The target is an ArsR-family DNA-binding transcriptional regulator from Cytophagales, possibly just one domain of the protein. The site runs from the helix bearing its residues in the mid-twenties, along the following loop, to a nearby strand. The binder is a 120-residue nanobody.

Target sequence: MDTKSLTRMAKSLSDPHRLLLLKEIAKGTNRGCPDLYEFVPISQPSMSQHLKSLTESGLIETYKEGRKMHLAINDEKLQEPTSFIQSLKSN

Starting nanobody: EVQLVESGGGLVQAGGSLRLSCAASGFTVSRALTTWYRQAPGKEREWVAAINPGGRTEYADSVKGRFTISRDNSKNTVYLQMNSLKPEDTAVYYCNVLFRVAGYHLIMYWGQGTQVTVSS

A model of the two together, with the target as the first chain:
């Protein structure tokens, strides 16, 4: 496991607004959970800077289609920190 | 198809008022986070006001008490009422939306912007 890659992911997760944004991106169709209902925008740093951090860390994927930007969790990249955390658990 | 059309910008005297509109199609504004940003020449884009699906509103300190964001669900439109305008309010105003569509993607979409010019 690449320590620098893990560190980039951890740094991206350390901002409370990025955590909330990441949780919103991760939501599927949950019948009991309204989309974006509790999400409060915070403008600093800008939304573009938040998305850049999440993308460069590998936590999300983005796809541009004109002025539309699709946001999705990078499931494959999530295996790396998940596996690392699992390896720390006591027997 | 997602579309976002800003309108209502223009030239206005200081102390005057303008109402910006952000008309949406291809998604429902009552289920989106809508944010107004502005950018003056040579400056970074600045957050102005937002309204979430729950109807909660937030404002930047520089506009609080003068600007009001609101939503008309029957017209699928978000408004920014701008009162007591000052020359420093001069900027291109952008509507930004964050919403979810079928297929569980979260989408961010920027409008093209509308110019607001406040003369002294």
């Amino acid at each position: 496991m690449d320590t620098k890659s893990l560190t980039r992911m951890a740094k991206s997760l350390s901002d409370p607004h990025r955590l909330l944004l990441l949780k919103e991106i991760a939501k599927g169709t949950n019948r009991g959970c309204p989309d974006l209902y509790e999400f409060v925008p915070i403008s600093q740093p800008s939304m573009s800077q938040h998305l850049k951090s999440l993308t460069e860390s590998g936590l999300i994927e983005t796809y541009k289609e004109g002025r539309k930007m699709h946001l999705a969790i990078n499931d494959e990249k999530l295996q790396e920190p998940t596996s690392f955390i699992q390896s720390l658990k006591s027997n | 198809e997602v579309q976002l059309v800003e309108s209502g910008g223009g030239l206005v005297q200081a102390g005057g008022s303008l109402r910006l509109s952000c008309a949406a199609s291809g998604f429902t504004v009552s289920r989106a986070l809508t944010t107004w940003y502005r950018q003056a020449p040579g400056k970074e884009r600045e957050w102005v006001a937002a309204i979430n699906p729950g109807g909660r509103t937030e404002y930047a300190d520089s506009v609080k008490g003068r600007f009001t964001i609101s939503r008309d669900n029957s017209k699928n439109t978000v408004y920014l009422q701008m009162n007591s305008l000052k020359p420093e309010d001069t900027a291109v105003y952008y509507c930004n939306v964050l919403f979810r569509v079928a297929g569980y993607h979260l989408i961010m979409y920027w409008g093209q912007g509308t110019q607001v010019t406040v003369s002294s």

Every structure and binding effect described here is computed, not measured. Residues are numbered sequentially along each chain, not by an antibody scheme. Each round edits the working design, the best nanobody so far, and is compared with it.

What happens with Y104G, at a CDR3 tyrosine that only grazes target G28?

Prediction: Affinity is higher, and Y104G enters the working design. The glycine brushes target G28 and T29. The ring was contributing little contact, and removing it may let CDR3 settle more easily against this loop.

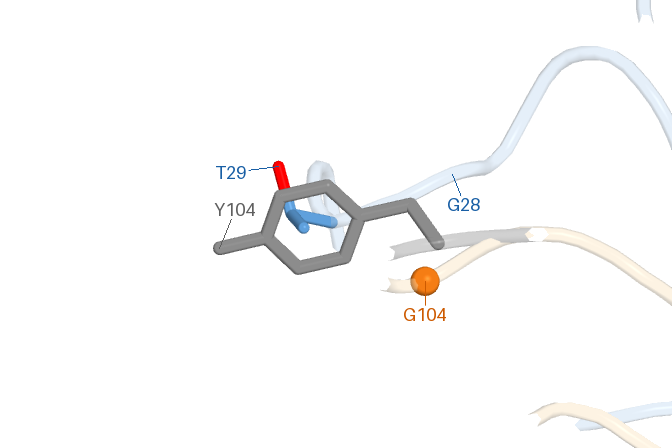
Y104G beside target G28 and T29, with the old side chain in gray, the new one in orange and target residues in blue. These views use one predicted model apiece and draw its polar contacts as dashes; the description keeps to bonds found in a majority of the models.

How does H105W fare, given that this CDR3 histidine lies against target H70 and hydrogen-bonds to it?

Prediction: Affinity is lower. Tryptophan rests on target H70 and A72 and makes a backbone hydrogen bond with G28, but the bond to H70 goes, as does binder R100's packing against target D35. The extra bulk apparently cannot replace histidine's polar contact.

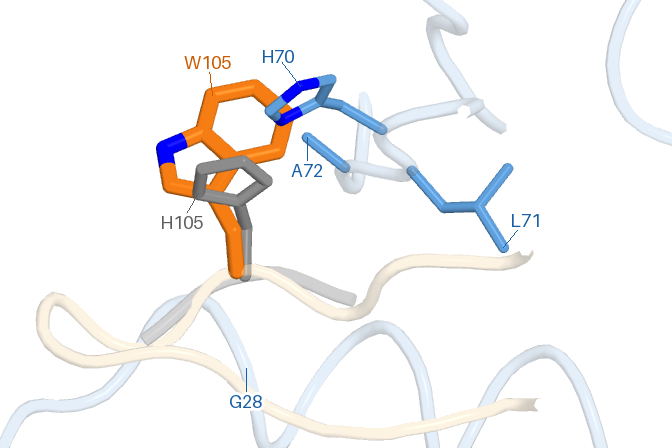
H105W with target G28, H70, L71 and A72.

What about I107L, where the CDR3 isoleucine sits against target K68 and H70?

Prediction: Affinity is essentially unchanged, and the edit is set aside. Leucine touches the same residues, suggesting that either branching pattern suits this spot on the strand.

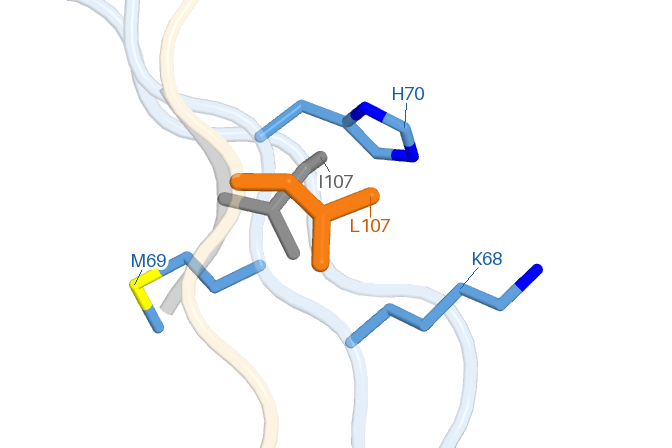
I107L with target K68, M69 and H70.

What does P53Y/L106H do? P53 in CDR2 contacts target L36 and Y37, while L106 in CDR3 nestles against target E24, I25 and L71 and pairs with the L71 backbone.

Prediction: The pair gives lower affinity, and the pose shifts. The tyrosine hydrogen-bonds to target E24 and K27. The histidine bonds to the backbone of target E24 and I25 and keeps the L71 pairing, but no longer packs against L71. New polar bonds may be poor compensation for lost hydrophobic fit, though either edit could be responsible.

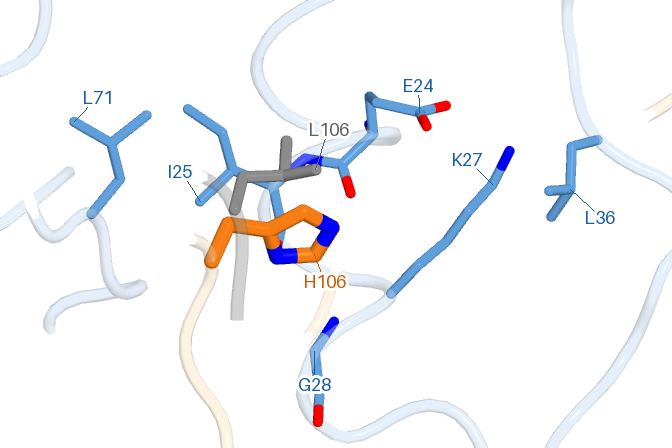
L106H with target E24, I25, L36 and L71.

And E58Q/G103P? E58 in CDR2 leans on target V40 and I42, and G103 in CDR3 just reaches target T29.

Prediction: Affinity is higher, so both edits are carried forward. The glutamine only skims target V40 and P41, while the proline sits against G28. Binder G104 gains backbone hydrogen bonds with target K27 and I73, and binder R100 gains one to the target I25 backbone while losing its salt bridge to D35. Proline may steady the CDR3 turn, and glutamine removes a charge beside nonpolar residues, but their effects cannot be separated.

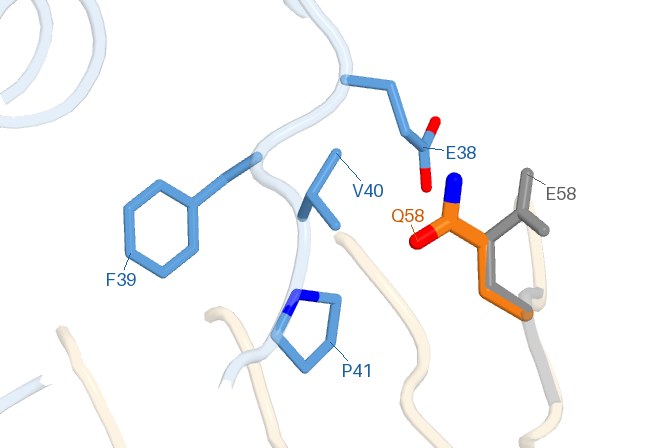
E58Q near target F39, V40 and P41, with the old binder laid onto the new pose.

What comes of T28S/I107L, when T28 in CDR1 has no lasting target contact and I107 still touches target K68 and H70?

Prediction: Together they give higher affinity and join the working design. The serine has no steady contact either, and the leucine rests on target K68. Binder R100 regains its salt bridge to target D35, and binder W110 forms a backbone hydrogen bond with target R67, although binder Y109 loses its bond to that residue. I107L was neutral in an earlier design, so the gain could reflect T28S, the combination or the changed surroundings.

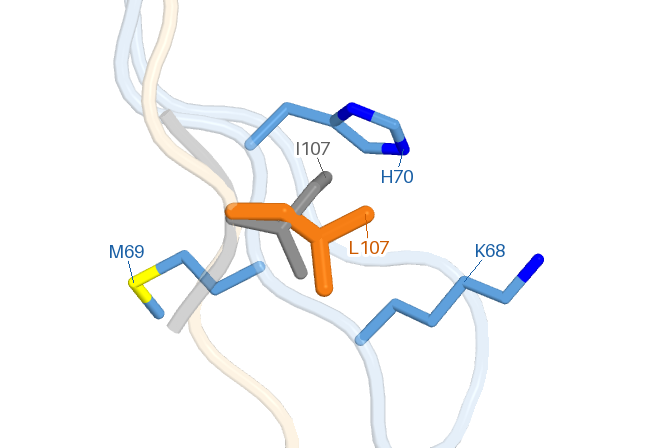
I107L alongside target K68, M69 and H70.

How does A50Y/L106S turn out? A50 in CDR2 meets target P41, and L106 lies against target E24, I25 and L71.

Prediction: Affinity is far lower, and no reliable pose emerges, so new contacts cannot be read. Tyrosine might crowd target P41, serine might leave the leucine's hydrophobic niche empty, or both.

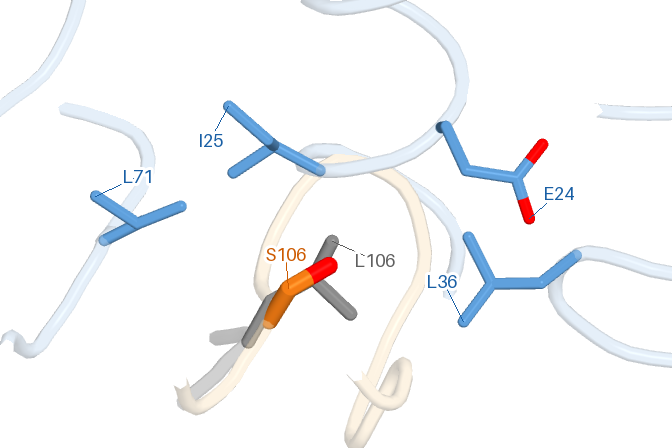
L106S with target E24, I25, L36 and L71, the variant laid onto the earlier design's pose.

What is the effect of M108V, at a CDR3 methionine whose backbone hydrogen-bonds with target M69?

Prediction: With valine, affinity is lower. The backbone bond survives and the side chain touches target L71, so the contacts do not readily explain the drop. Methionine reached target M47 and L51 in the starting design, and that length may still be useful.

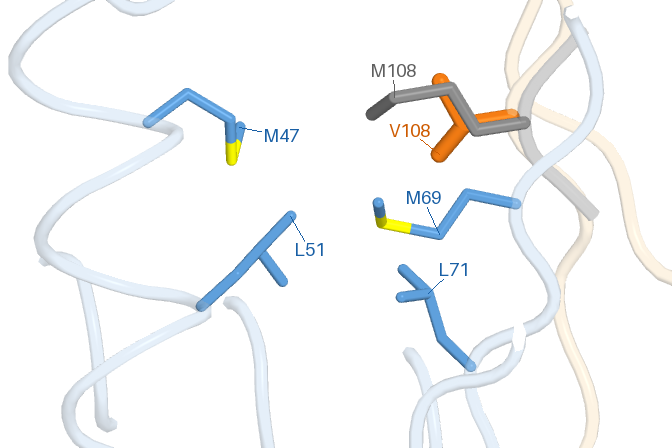
M108V with target M47, L51, M69 and L71.

What follows from R100W/L106F? R100 in CDR3 forms a salt bridge with target D35 and hydrogen-bonds to the backbone of E24, I25 and K27, while L106 contacts target E24, I25 and L71.

Prediction: The pose moves, and affinity is much lower. Tryptophan lies along target G28, G32, C33 and P34, bonding to the G28 backbone. Phenylalanine contacts target I25, L36 and L71, and binder G104 loses its bond with target K27. Giving up arginine's polar network is a plausible cost, though the larger ring at 106 may also displace the loop.

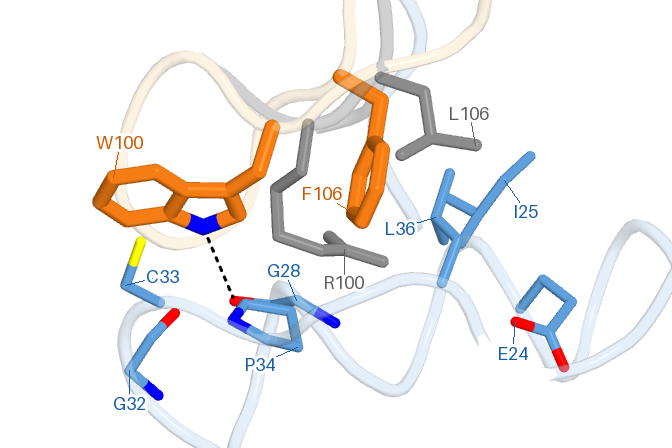
R100W/L106F with target E24, I25, G28, G32, C33, P34 and L36.

What about L33E/L98K, where L33 in CDR1 covers target F39 and P41, and L98 in CDR3 meets target L36?

Prediction: Affinity is far lower, with no trustworthy pose to inspect. Both edits put a charge against nonpolar target residues, where shedding water would probably be costly.

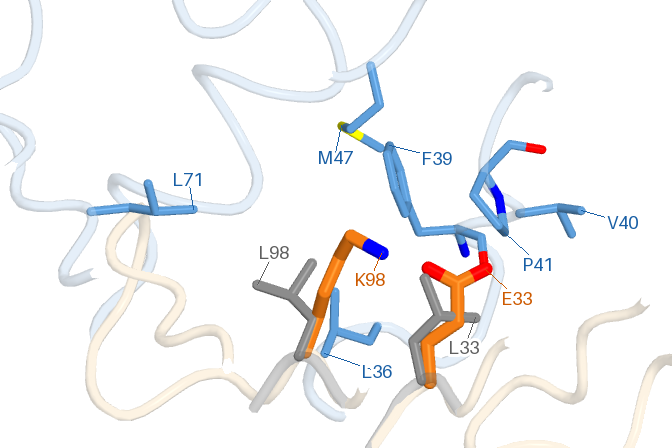
L33E/L98K near target L36, F39 and P41, the variant laid onto the earlier design's pose.

How does G104W do, at the CDR3 glycine whose backbone hydrogen-bonds with target K27 and I73?

Prediction: Affinity is lower. Tryptophan keeps those bonds, adds one to the target A26 backbone and lies against A26, G28 and I73, so lost contacts are not the explanation. Since glycine also outperforms tyrosine here, the turn may favor a flexible backbone without a bulky ring.

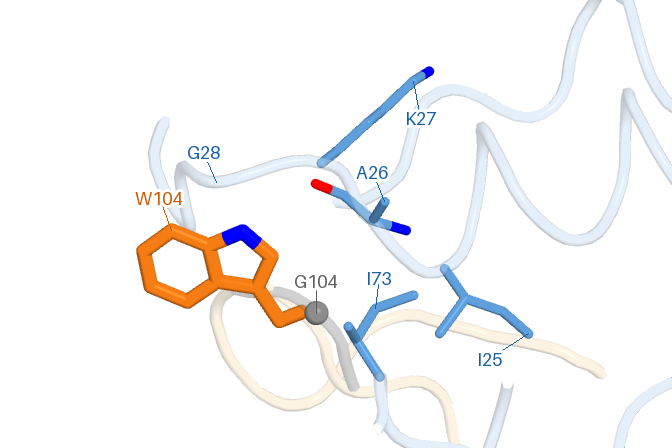
G104W with target A26, K27, G28 and I73.

What does T35I/L98S bring? Binder T35 in CDR1 lightly touches target P41, and L98 rests on target L36.

Prediction: This design has much lower affinity. The isoleucine finds no steady contact, and the serine merely grazes target L36 and Y37. Binder W47 and A50 also come away from target S43 and P41. Losing the leucine's bulk could loosen this whole face, although T35I may contribute.

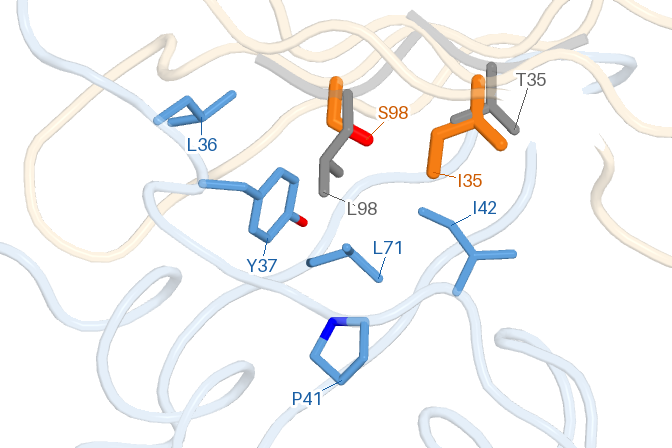
T35I/L98S with target L36, Y37 and P41.

And L98V/P103E, which replaces the CDR3 residues lying against target L36 and G28, respectively?

Prediction: Affinity ends up far lower. Valine has no lasting target contact, while glutamate still touches target G28. Being hydrophobic may not suffice at 98 if the side chain is too short, but the loss of proline's rigidity could matter too.

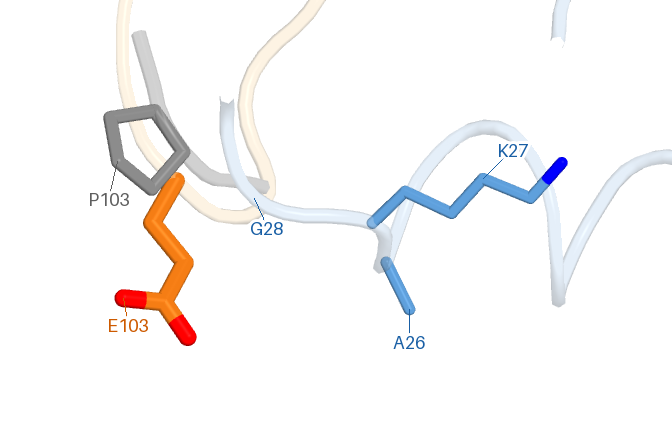
P103E with target A26, K27 and G28.

What happens in CDR2 with P53R/R56Y, where P53 contacts target L36 and R56 contacts target V40?

Prediction: Much lower affinity results. The new arginine makes a salt bridge with target D35 and touches Y37, and the tyrosine meets target F39. However, binder W47, A50 and R100 lose their packing against target S43, P41 and D35, respectively. The added salt bridge seems not to offset a poorer overall fit.

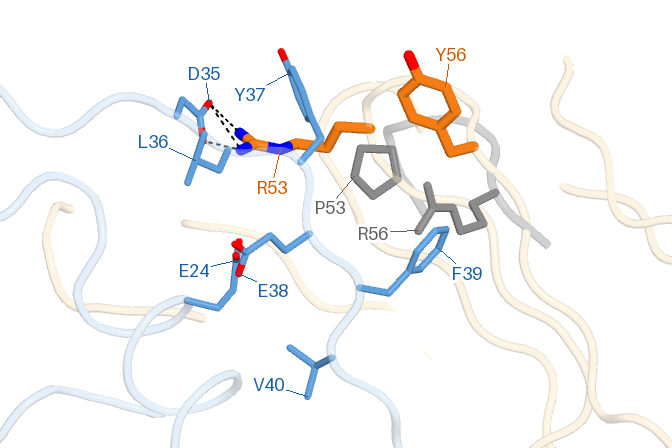
P53R/R56Y with target D35, L36, Y37, F39 and V40.

How does L33M/R100V fare? L33 covers target F39 and P41, and R100 links to target D35 and the backbone of E24, I25 and K27.

Prediction: Affinity is lower, in a shifted pose. Methionine now meets target Y37 and M47, and valine meets target G28, G32 and C33. Valine cannot supply arginine's charge or side-chain hydrogen bonds, which may explain the movement, though L33M is not tested separately.

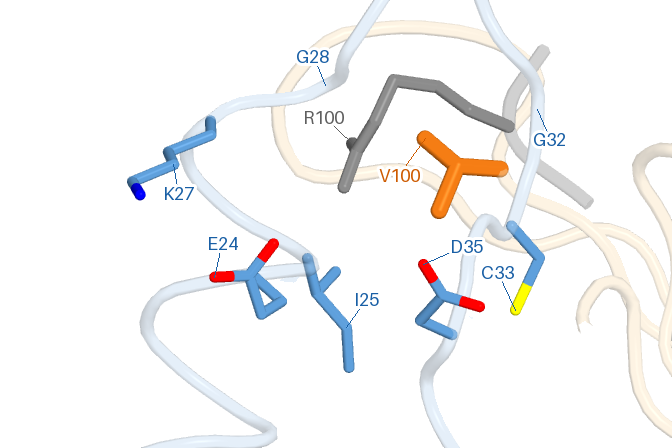
R100V with target E24, I25, K27, G28, G32, C33 and D35.

What of R31T/L106T, when binder R31 in CDR1 only brushes target D35 and L36, and L106 sits against target E24, I25 and L71?

Prediction: Affinity is far lower. T31 has no steady contact, and T106 keeps the backbone pairing with target L71 but packs only against I25. Binder R100 also loses its bonds to target E24 and I25. An underfilled niche at 106 is a likely cause, though R31T may share the cost.

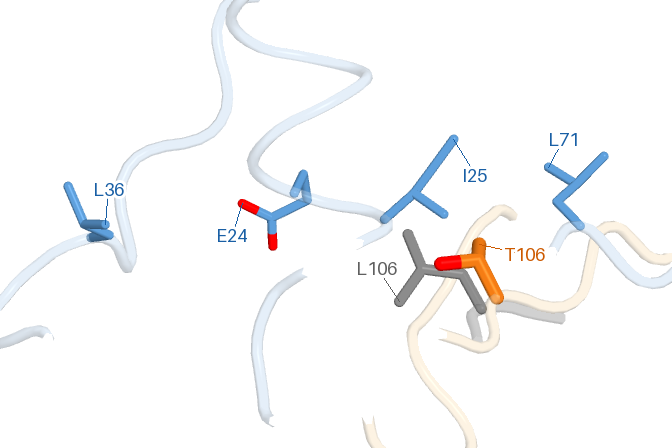
L106T with target E24, I25, L36 and L71.

What does L106D do by itself, replacing the leucine that contacts target E24, I25 and L71?

Prediction: The single edit leaves affinity much lower. Aspartate retains the backbone pairing with target L71, but its side chain turns to hydrogen-bond with target Y37. Binder L33 and A50 lose contact with target F39 and P41. A short acid probably suits neither the nonpolar I25 and L71 nor the negative E24, and backbone pairing evidently cannot compensate.

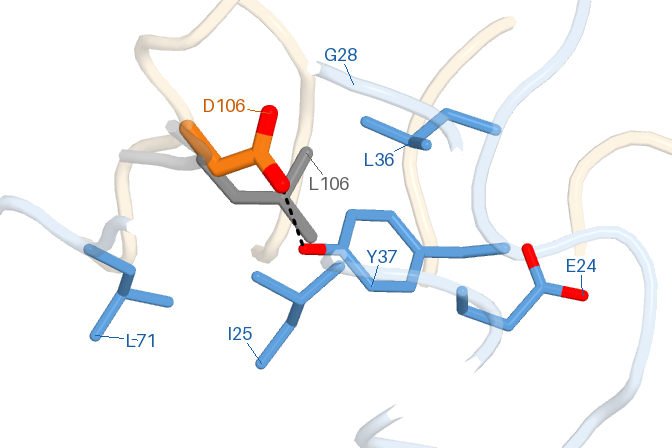
L106D with target E24, I25, Y37 and L71.

How about R31L/L33Y in CDR1, where binder R31 skims target D35 and L36, and L33 lies on target F39 and P41?

Prediction: Affinity is lower. The new leucine has no lasting contact. Tyrosine keeps target F39 and hydrogen-bonds to E24, and binder R100 gains a salt bridge to E24 as well. Yet both L33's and A50's contacts with target P41 disappear, along with binder P53's contact with target L36, so the lost nonpolar packing may outweigh the polar gains.

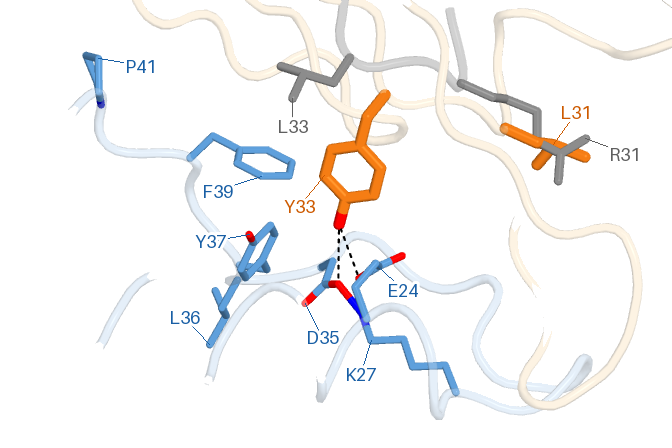
R31L/L33Y with target E24, D35, L36, F39 and P41.

What comes of P53G/F99N, given that P53 in CDR2 rests on target L36 and F99 in CDR3 only just reaches it?

Prediction: Here affinity is lower. Glycine makes a backbone hydrogen bond with target L36, and asparagine still only grazes it. Binder R100 loses its salt bridge to target D35, and binder A50 moves from target P41 to F39. Either proline's rigidity or phenylalanine's bulk may have helped hold the loops in place.

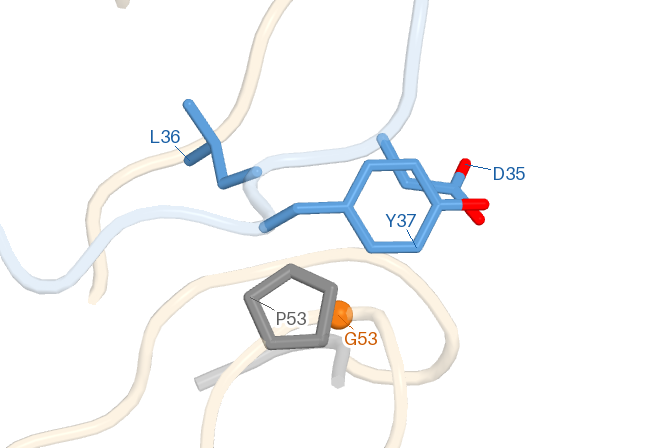
P53G with target D35, L36 and Y37.

The best design overall is the starting nanobody with T28S/E58Q/G103P/Y104G/I107L. Its predicted affinity is far higher than the start's, and its interface is modelled with confidence.

Final nanobody: EVQLVESGGGLVQAGGSLRLSCAASGFSVSRALTTWYRQAPGKEREWVAAINPGGRTQYADSVKGRFTISRDNSKNTVYLQMNSLKPEDTAVYYCNVLFRVAPGHLLMYWGQGTQVTVSS

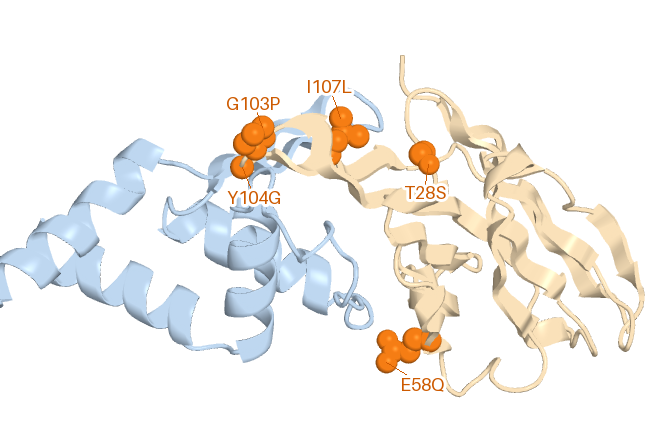
The whole final complex, with the target in pale blue, the binder in pale orange and the side chains that differ from the start as orange spheres.

What does this target want from a binder? The predictions favor a CDR3 that runs along the target's strand, with binder L106, M108 and the adjoining framework W110 pairing backbones with target L71, M69 and R67. Position 106 does best as leucine, set against target E24, I25 and L71. Histidine at 105, bonding to target H70, is preferred to tryptophan, and methionine at 108 to valine, while 107 accepts leucine or isoleucine. At the turn, glycine is favored at 104, and the best design precedes it with proline.

Against the target's loop, the predictions favor binder R100 for D35 and the nearby backbone, L98 and P53 for L36, and L33 and A50 for the nonpolar patch at F39 and P41. These preferences are less certain, because those positions were only edited in pairs.

The changes to avoid, by these predictions, are an acid at 106 and a bulky ring at 104, and probably also shortened or charged replacements for the interface leucines and the loss of arginine at 100. Extra hydrogen bonds or salt bridges repeatedly fail to raise predicted affinity when the existing packing is disturbed.